# Mutations in a nanobody designed against Gloeobacter Gsl1937

The site on Gsl1937, a protein from Gloeobacter, mixes acidic side chains with aromatic ones on helices beside a loop. A binder must cover the greasy rings while leaving nearby carboxylates and backbone groups with hydrogen-bonding partners, whether its own or water. Nothing here is measured in a laboratory: the structures are computed, and each effect is judged by how a prediction model rates the interface.

Target sequence: MTDIPVSQSAIAEWMKAYIGDFLNVDAQQVDVQTDFERFGLDSAIVVSLISELEEWLELELSPALLFEYPTIDSMAEHLYHQKRQAALTQPVQP

Starting nanobody: QVQLQESGGGLVQAGGSLRLSCAASGNLSGVVRMGWYRQAPGKEREFVASISRFGNTNYADSVKGRFTISRDNAKNTVYLQMNSLKPEDTAVYYCAVEKFEIYDDGGLTTYWGQGTQVTVSS

Numbering is sequential along each chain and follows no antibody scheme. Each trial mutates the running best, initially the starting nanobody, and is compared with it. CDR1, CDR2 and CDR3 are the binder's variable loops.

Trial 1. Arg53Gly removes a CDR2 side chain that lies against target Tyr18 and forms a salt bridge with target Glu52. The mutant is predicted to bind more tightly and becomes the running best. Target Asp21 loses its salt bridge to binder Arg33 but gains hydrogen bonds from the binder's Gly53 and Phe54 backbone and its Ser52 and Asn56 side chains. Glycine probably lets the loop settle around this carboxylate, outweighing the lost ion pairs.

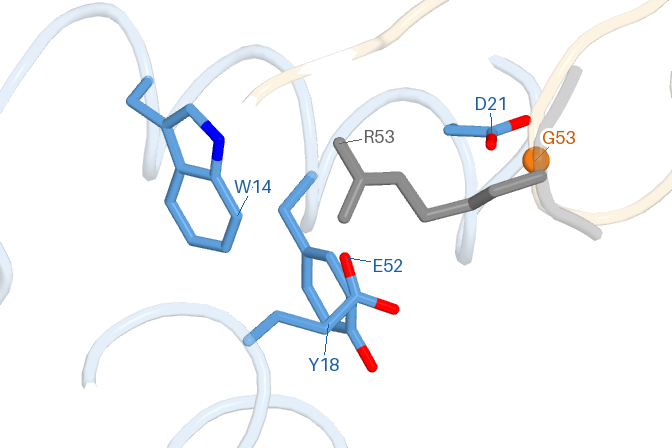
Arg53Gly with target Trp14, Tyr18, Asp21 and Glu52; close-ups show the old side chain in gray, the new in orange and target residues in blue. Only one of the repeated predictions is pictured each time, with dashes for its possible hydrogen bonds; the discussion ignores those that don't recur across predictions.

Trial 2. Ser29Phe enlarges a CDR1 residue touching target Glu55 and Trp56, while Asp105Gln neutralizes a CDR3 residue hydrogen-bonded to target Ser7. Together they give a poorer predicted binder. Phe29 finds no new partners, Gln105 keeps only the backbone bond, and binder Ile102 loses its backbone pairing with target Val6. Either mutation could be responsible.

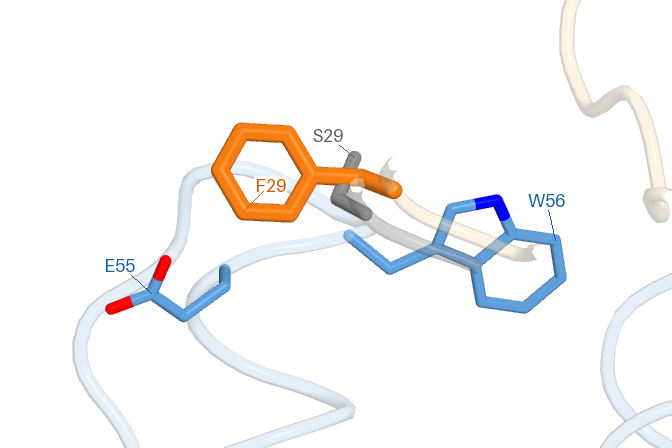
Ser29Phe beside target Glu55 and Trp56.

Trial 3. Asp105Ser shortens the aspartate that bonds to target Ser7 through both side chain and backbone. Predicted binding is about the same, and the running best stands. Ser105 holds Ser7 through its backbone, suggesting that the carboxylate is dispensable.

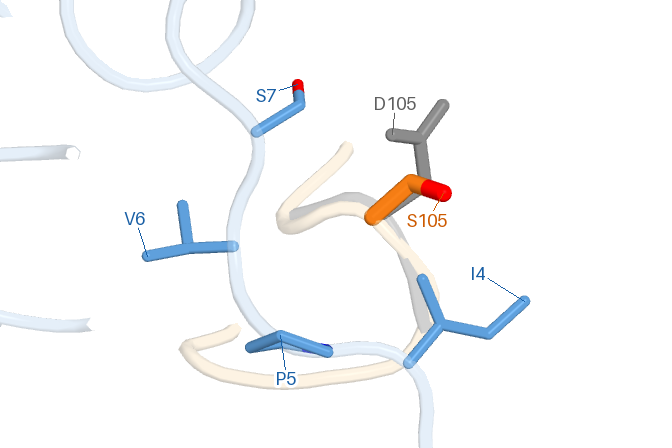
Asp105Ser with target Ile4, Pro5, Val6 and Ser7.

Trial 4. Phe100Val replaces a CDR3 residue that rests against target Glu13, Trp14 and Trp56 and makes a backbone hydrogen bond to Trp56. The design is predicted to bind far more weakly. The model cannot place it reliably, so its contacts are unknown. Valine is plausibly too short to fill the space by the tryptophans.

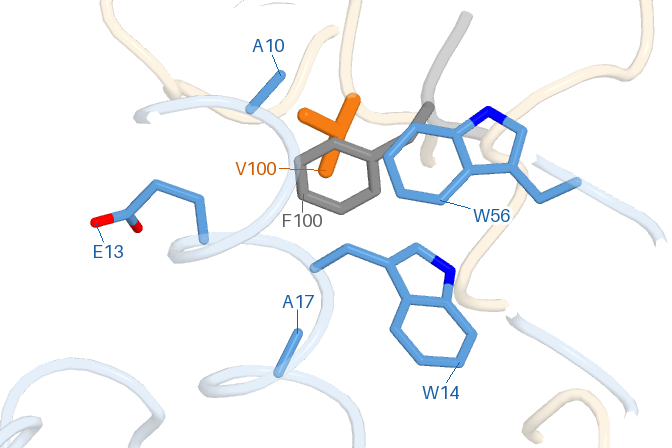
Phe100Val with target Ala10, Glu13, Trp14, Ala17 and Trp56.

Trial 5. Gly106Ala adds a methyl group where CDR3 grazes target Val6 and Ala10. The prediction is essentially unchanged. Ala106 makes no lasting contact, and binder Ile102 switches its backbone pairing from target Val6 to Ser7. The two arrangements appear comparably favorable.

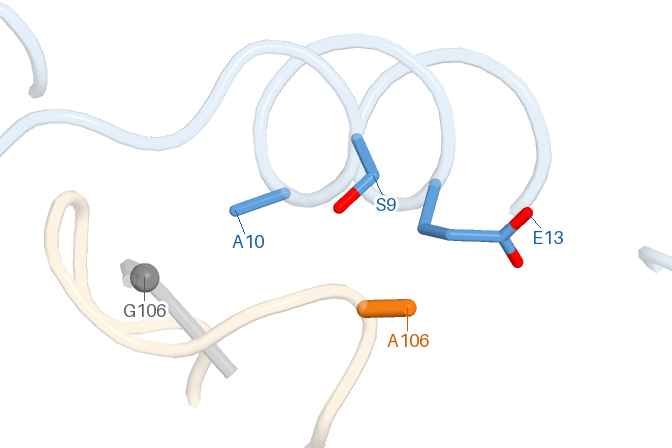
Gly106Ala near target Ser9, Ala10 and Glu13, with the old binder laid onto the new pose.

Trial 6. Ser52Asn alters the CDR2 residue whose hydroxyl bonds to target Asp21. The result is a much poorer predicted binder. Asn52 bonds to the Asp21 backbone instead, and binder Gly53 and Phe54 lose their backbone bonds to that residue, although binder Arg33 regains its salt bridge. The larger amide likely disrupts a close fit around the carboxylate.

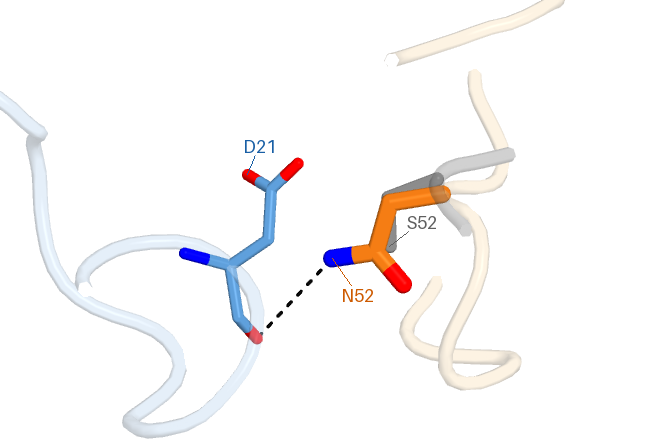
Ser52Asn beside target Asp21.

Trial 7. Gly53Arg and Phe54Leu change neighbors that both make backbone bonds to target Asp21; the Phe54 ring also contacts target Tyr18, Phe22 and Ile45. This pair is predicted to bind more weakly. Arg53 recovers the salt bridge to target Glu52 but lacks the Asp21 bond, and Leu54 misses Tyr18 and Ile45. Given trial 1, arginine alone could explain the decline, so the cost of leucine is uncertain.

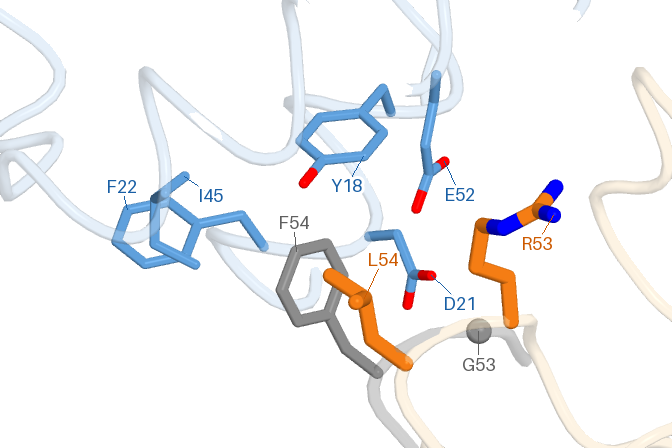
Gly53Arg and Phe54Leu with target Tyr18, Asp21, Phe22, Ile45 and Glu52.

Trial 8. Ile102Pro and Tyr103Glu fall in CDR3, where Ile102 pairs with the backbone of target Val6 and touches target Leu57, Glu58 and Lys83, and Tyr103 meets target Asp3. The double mutant is a far poorer predicted binder. Pro102 contacts only target Trp56, and Glu103 has no stable partner. Proline lacks a backbone NH to donate, and glutamate may be repelled by Asp3, but these effects cannot be separated.

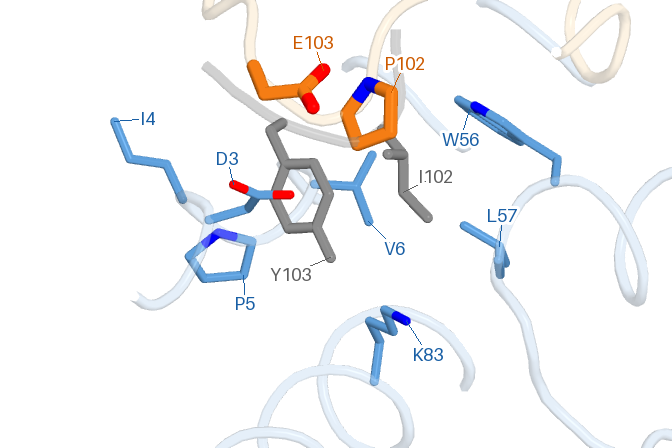
Ile102Pro and Tyr103Glu with target Asp3, Ile4, Pro5, Val6, Trp56, Leu57 and Lys83.

Trial 9. Ile102Leu moves the branch point of the side chain lying against target Leu57, Glu58 and Lys83. Predicted affinity holds level. Leu102 contacts target Trp56 and Leu57, and its backbone pairs with target Ser7 in place of Val6. Either aliphatic residue seems able to combine hydrophobic contact with backbone bonding.

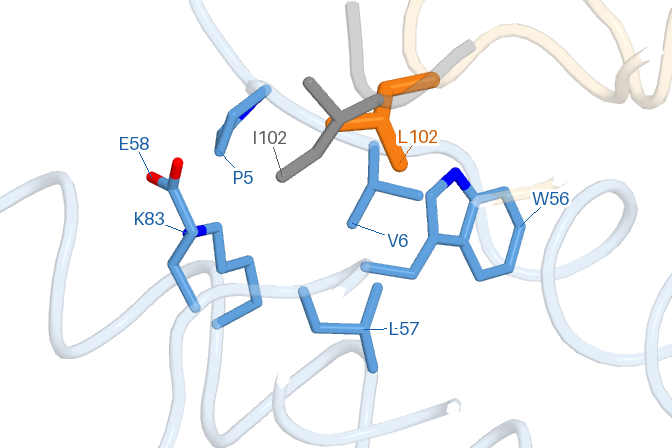
Ile102Leu with target Pro5, Val6, Trp56, Leu57, Glu58 and Lys83.

Trial 10. Ser29Gly removes the CDR1 side chain touching target Glu55 and Trp56. This design is a better predicted binder and takes over as the running best. Gly29 only brushes Trp56, while binder Ile102 now meets Trp56 and pairs with target Ser7, and the binder's Asp105 backbone bonds to target Ser9. Extra room or flexibility may help, but a similar Ile102 shift brings no gain in trial 5, so the contacts leave the cause unclear.

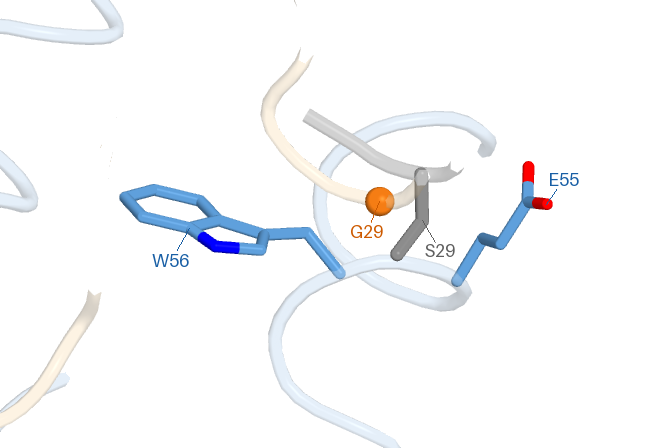
Ser29Gly beside target Glu55 and Trp56.

Trial 11. Asn58Lys adds charge at a CDR2 position with no regular target contact, and Phe100Tyr adds a hydroxyl to the ring against target Glu13, Trp14 and Trp56. Predicted binding neither rises nor falls appreciably, and neither mutation is kept. Lys58 stays unengaged, and Tyr100 retains phenylalanine's contacts. Binder Tyr103 and Asp104 gain bonds to target Lys83 and Pro5, respectively, perhaps offset by loss of the bond to target Ser9.

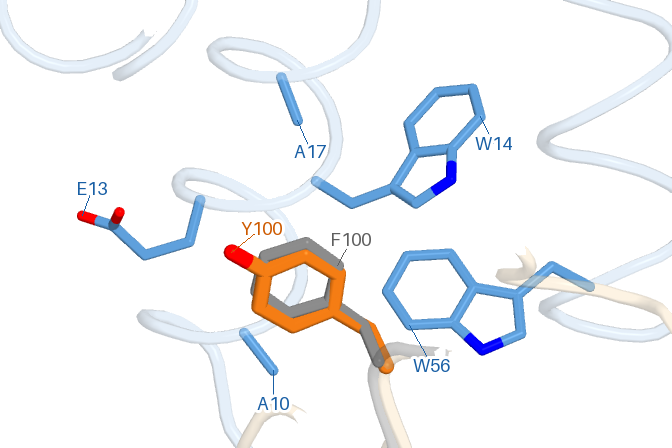
Phe100Tyr with target Ala10, Glu13, Trp14, Ala17 and Trp56.

Trial 12. Asn58Lys alone replaces the same unengaged asparagine. The design is predicted to bind about as tightly as the running best. Lysine also finds no partner, presumably being too distant to benefit from the target's acidic residues.

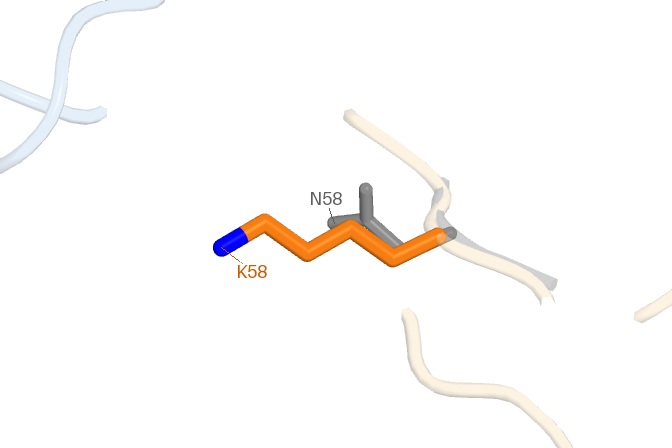
Asn58Lys, with no target residue close enough to be drawn.

Trial 13. Gly30Phe and Gly106Arg introduce large side chains where CDR1 skims target Trp14 and Trp56, and CDR3 skims target Ser7 and Ala10. The mutant is predicted to bind much more weakly. Phe30 reaches target Trp14 and Tyr18, but Arg106 finds no partner, and CDR3 loses its backbone bonds to target Ser7 and Ser9. Bulk at either position may displace that loop.

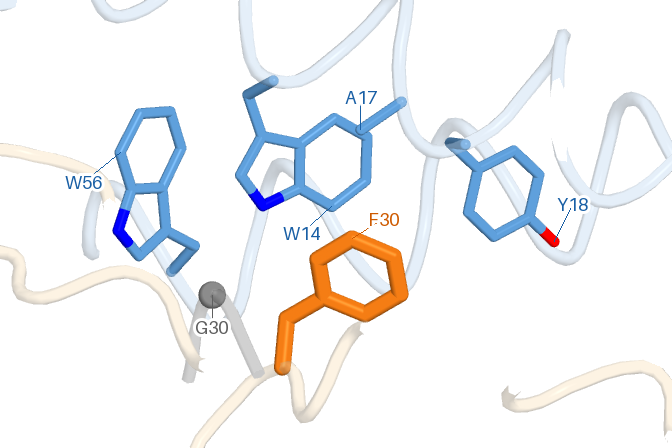
Gly30Phe with target Trp14, Ala17, Tyr18 and Trp56.

Trial 14. Ile102Leu and Asp105Ser combine changes to the residue touching target Trp56 and Ser7 and to the one bonded to target Ser9. The pair leaves predicted affinity much as it is. Leu102 keeps its contacts and adds target Val6, Ile11 and Leu57, while Ser105 loses the Ser9 bond. Broader hydrophobic contact here does not appear sufficient for a gain.

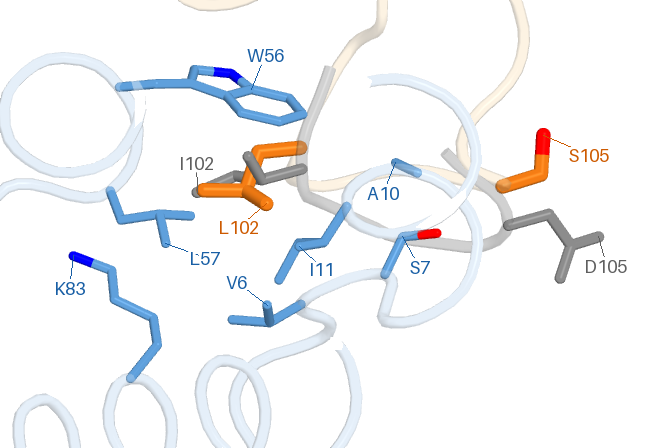
Ile102Leu and Asp105Ser with target Val6, Ser7, Ala10, Ile11, Trp56, Leu57 and Lys83.

Trial 15. Asp105Ser by itself changes the residue whose backbone now bonds to target Ser9. No clear difference in binding is predicted. Ser105 merely brushes target Ser7, implying that the Ser9 bond contributes little.

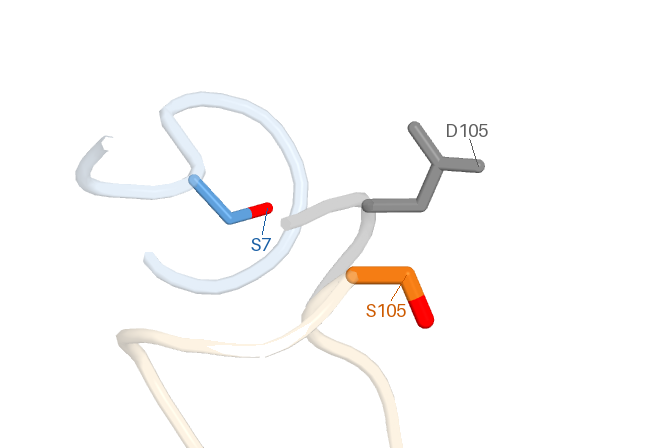
Asp105Ser beside target Ser7.

Trial 16. Tyr103His shrinks a CDR3 ring in slight contact with target Pro5, Val6 and Ser7. The variant is an equally good predicted binder, or nearly so. Histidine is just as peripheral, which probably explains the tolerance, and the bond to target Ser9 again disappears without evident cost.

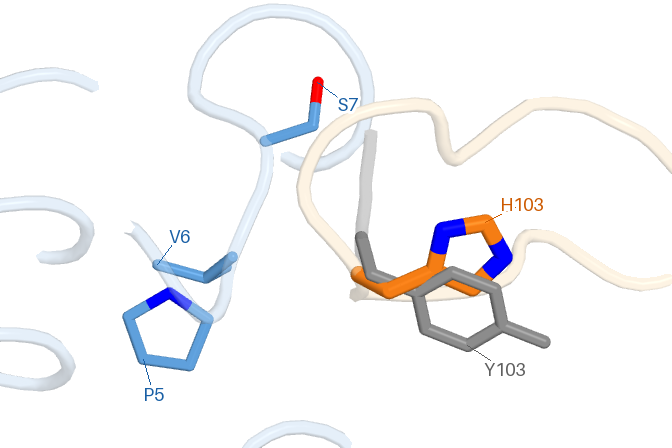
Tyr103His with target Pro5, Val6 and Ser7.

Trial 17. Asn56Tyr replaces a CDR2 amide that bonds to the side chain and backbone of target Asp21 and touches target Asn24. Predicted binding stays similar, so the running best is retained. Tyr56 lies against both residues without the hydrogen bonds, and its larger surface may compensate for them.

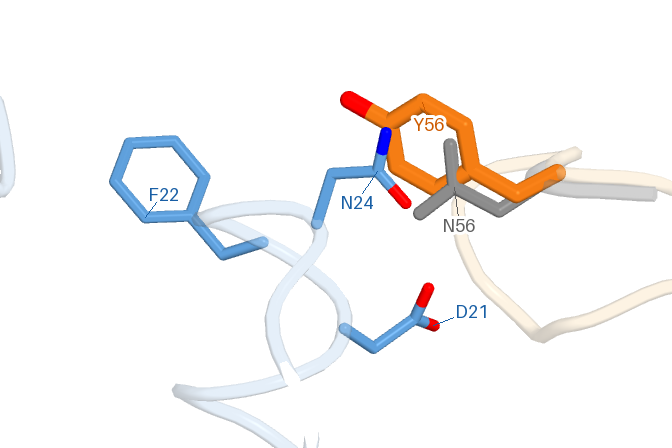
Asn56Tyr with target Asp21, Phe22 and Asn24.

Trial 18. Phe100Tyr, at the ring contacting target Glu13, Trp14 and Trp56, comes with Thr109Tyr, at a CDR3 position without lasting target contact. The pair is predicted to bind more tightly, and both are carried forward. Tyr100 keeps the same partners, Tyr109 makes no steady contact, and binder Asp104 gains a backbone pairing with target Pro5 as the bond to target Ser9 is lost. That exchange also occurs in trial 11 without benefit, so the contacts do not explain the gain. Tyr109 may support the loop indirectly, but it is never tested alone.

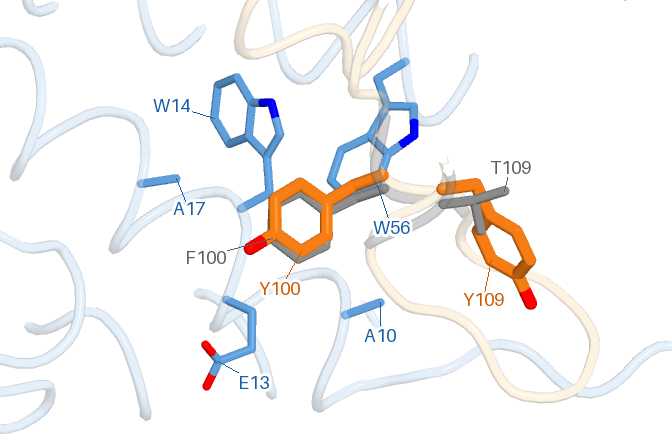
Phe100Tyr and Thr109Tyr with target Ala10, Glu13, Trp14, Ala17 and Trp56.

The best design overall carries Ser29Gly, Arg53Gly, Phe100Tyr and Thr109Tyr. It is a far better predicted binder than the starting nanobody, and its interface is modelled with confidence.

Final sequence: QVQLQESGGGLVQAGGSLRLSCAASGNLGGVVRMGWYRQAPGKEREFVASISGFGNTNYADSVKGRFTISRDNAKNTVYLQMNSLKPEDTAVYYCAVEKYEIYDDGGLYTYWGQGTQVTVSS

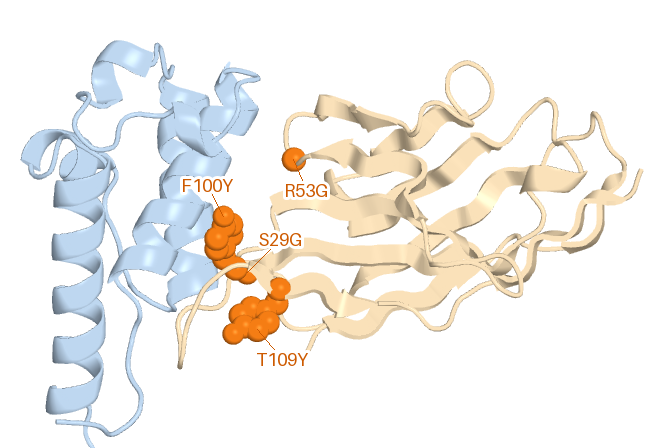
The final complex, with the target in pale blue, the binder in pale orange and side chains differing from the start as orange spheres.

The predictions favor a compact CDR2 that surrounds target Asp21 with hydrogen bonds, using serine at binder position 52 and glycine at 53. Binder Phe54 covers the adjoining target Tyr18, Phe22 and Ile45, while position 56 accepts asparagine or tyrosine. In CDR3, they favor an aromatic ring at 100 against target Trp14 and Trp56, and isoleucine or leucine at 102, with backbone available to pair with the target's Pro5–Ser7 stretch. Glycine is preferred at binder position 29, and tyrosine at 109 helps in combination with Tyr100. Positions 58, 103 and 105 tolerate some variation.

The predictions disfavor asparagine at binder position 52, valine at 100, and arginine at 53 despite its salt bridge. Proline at 102 with glutamate at 103, and bulky residues at both 30 and 106, are also best avoided, though the evidence applies only to those pairs.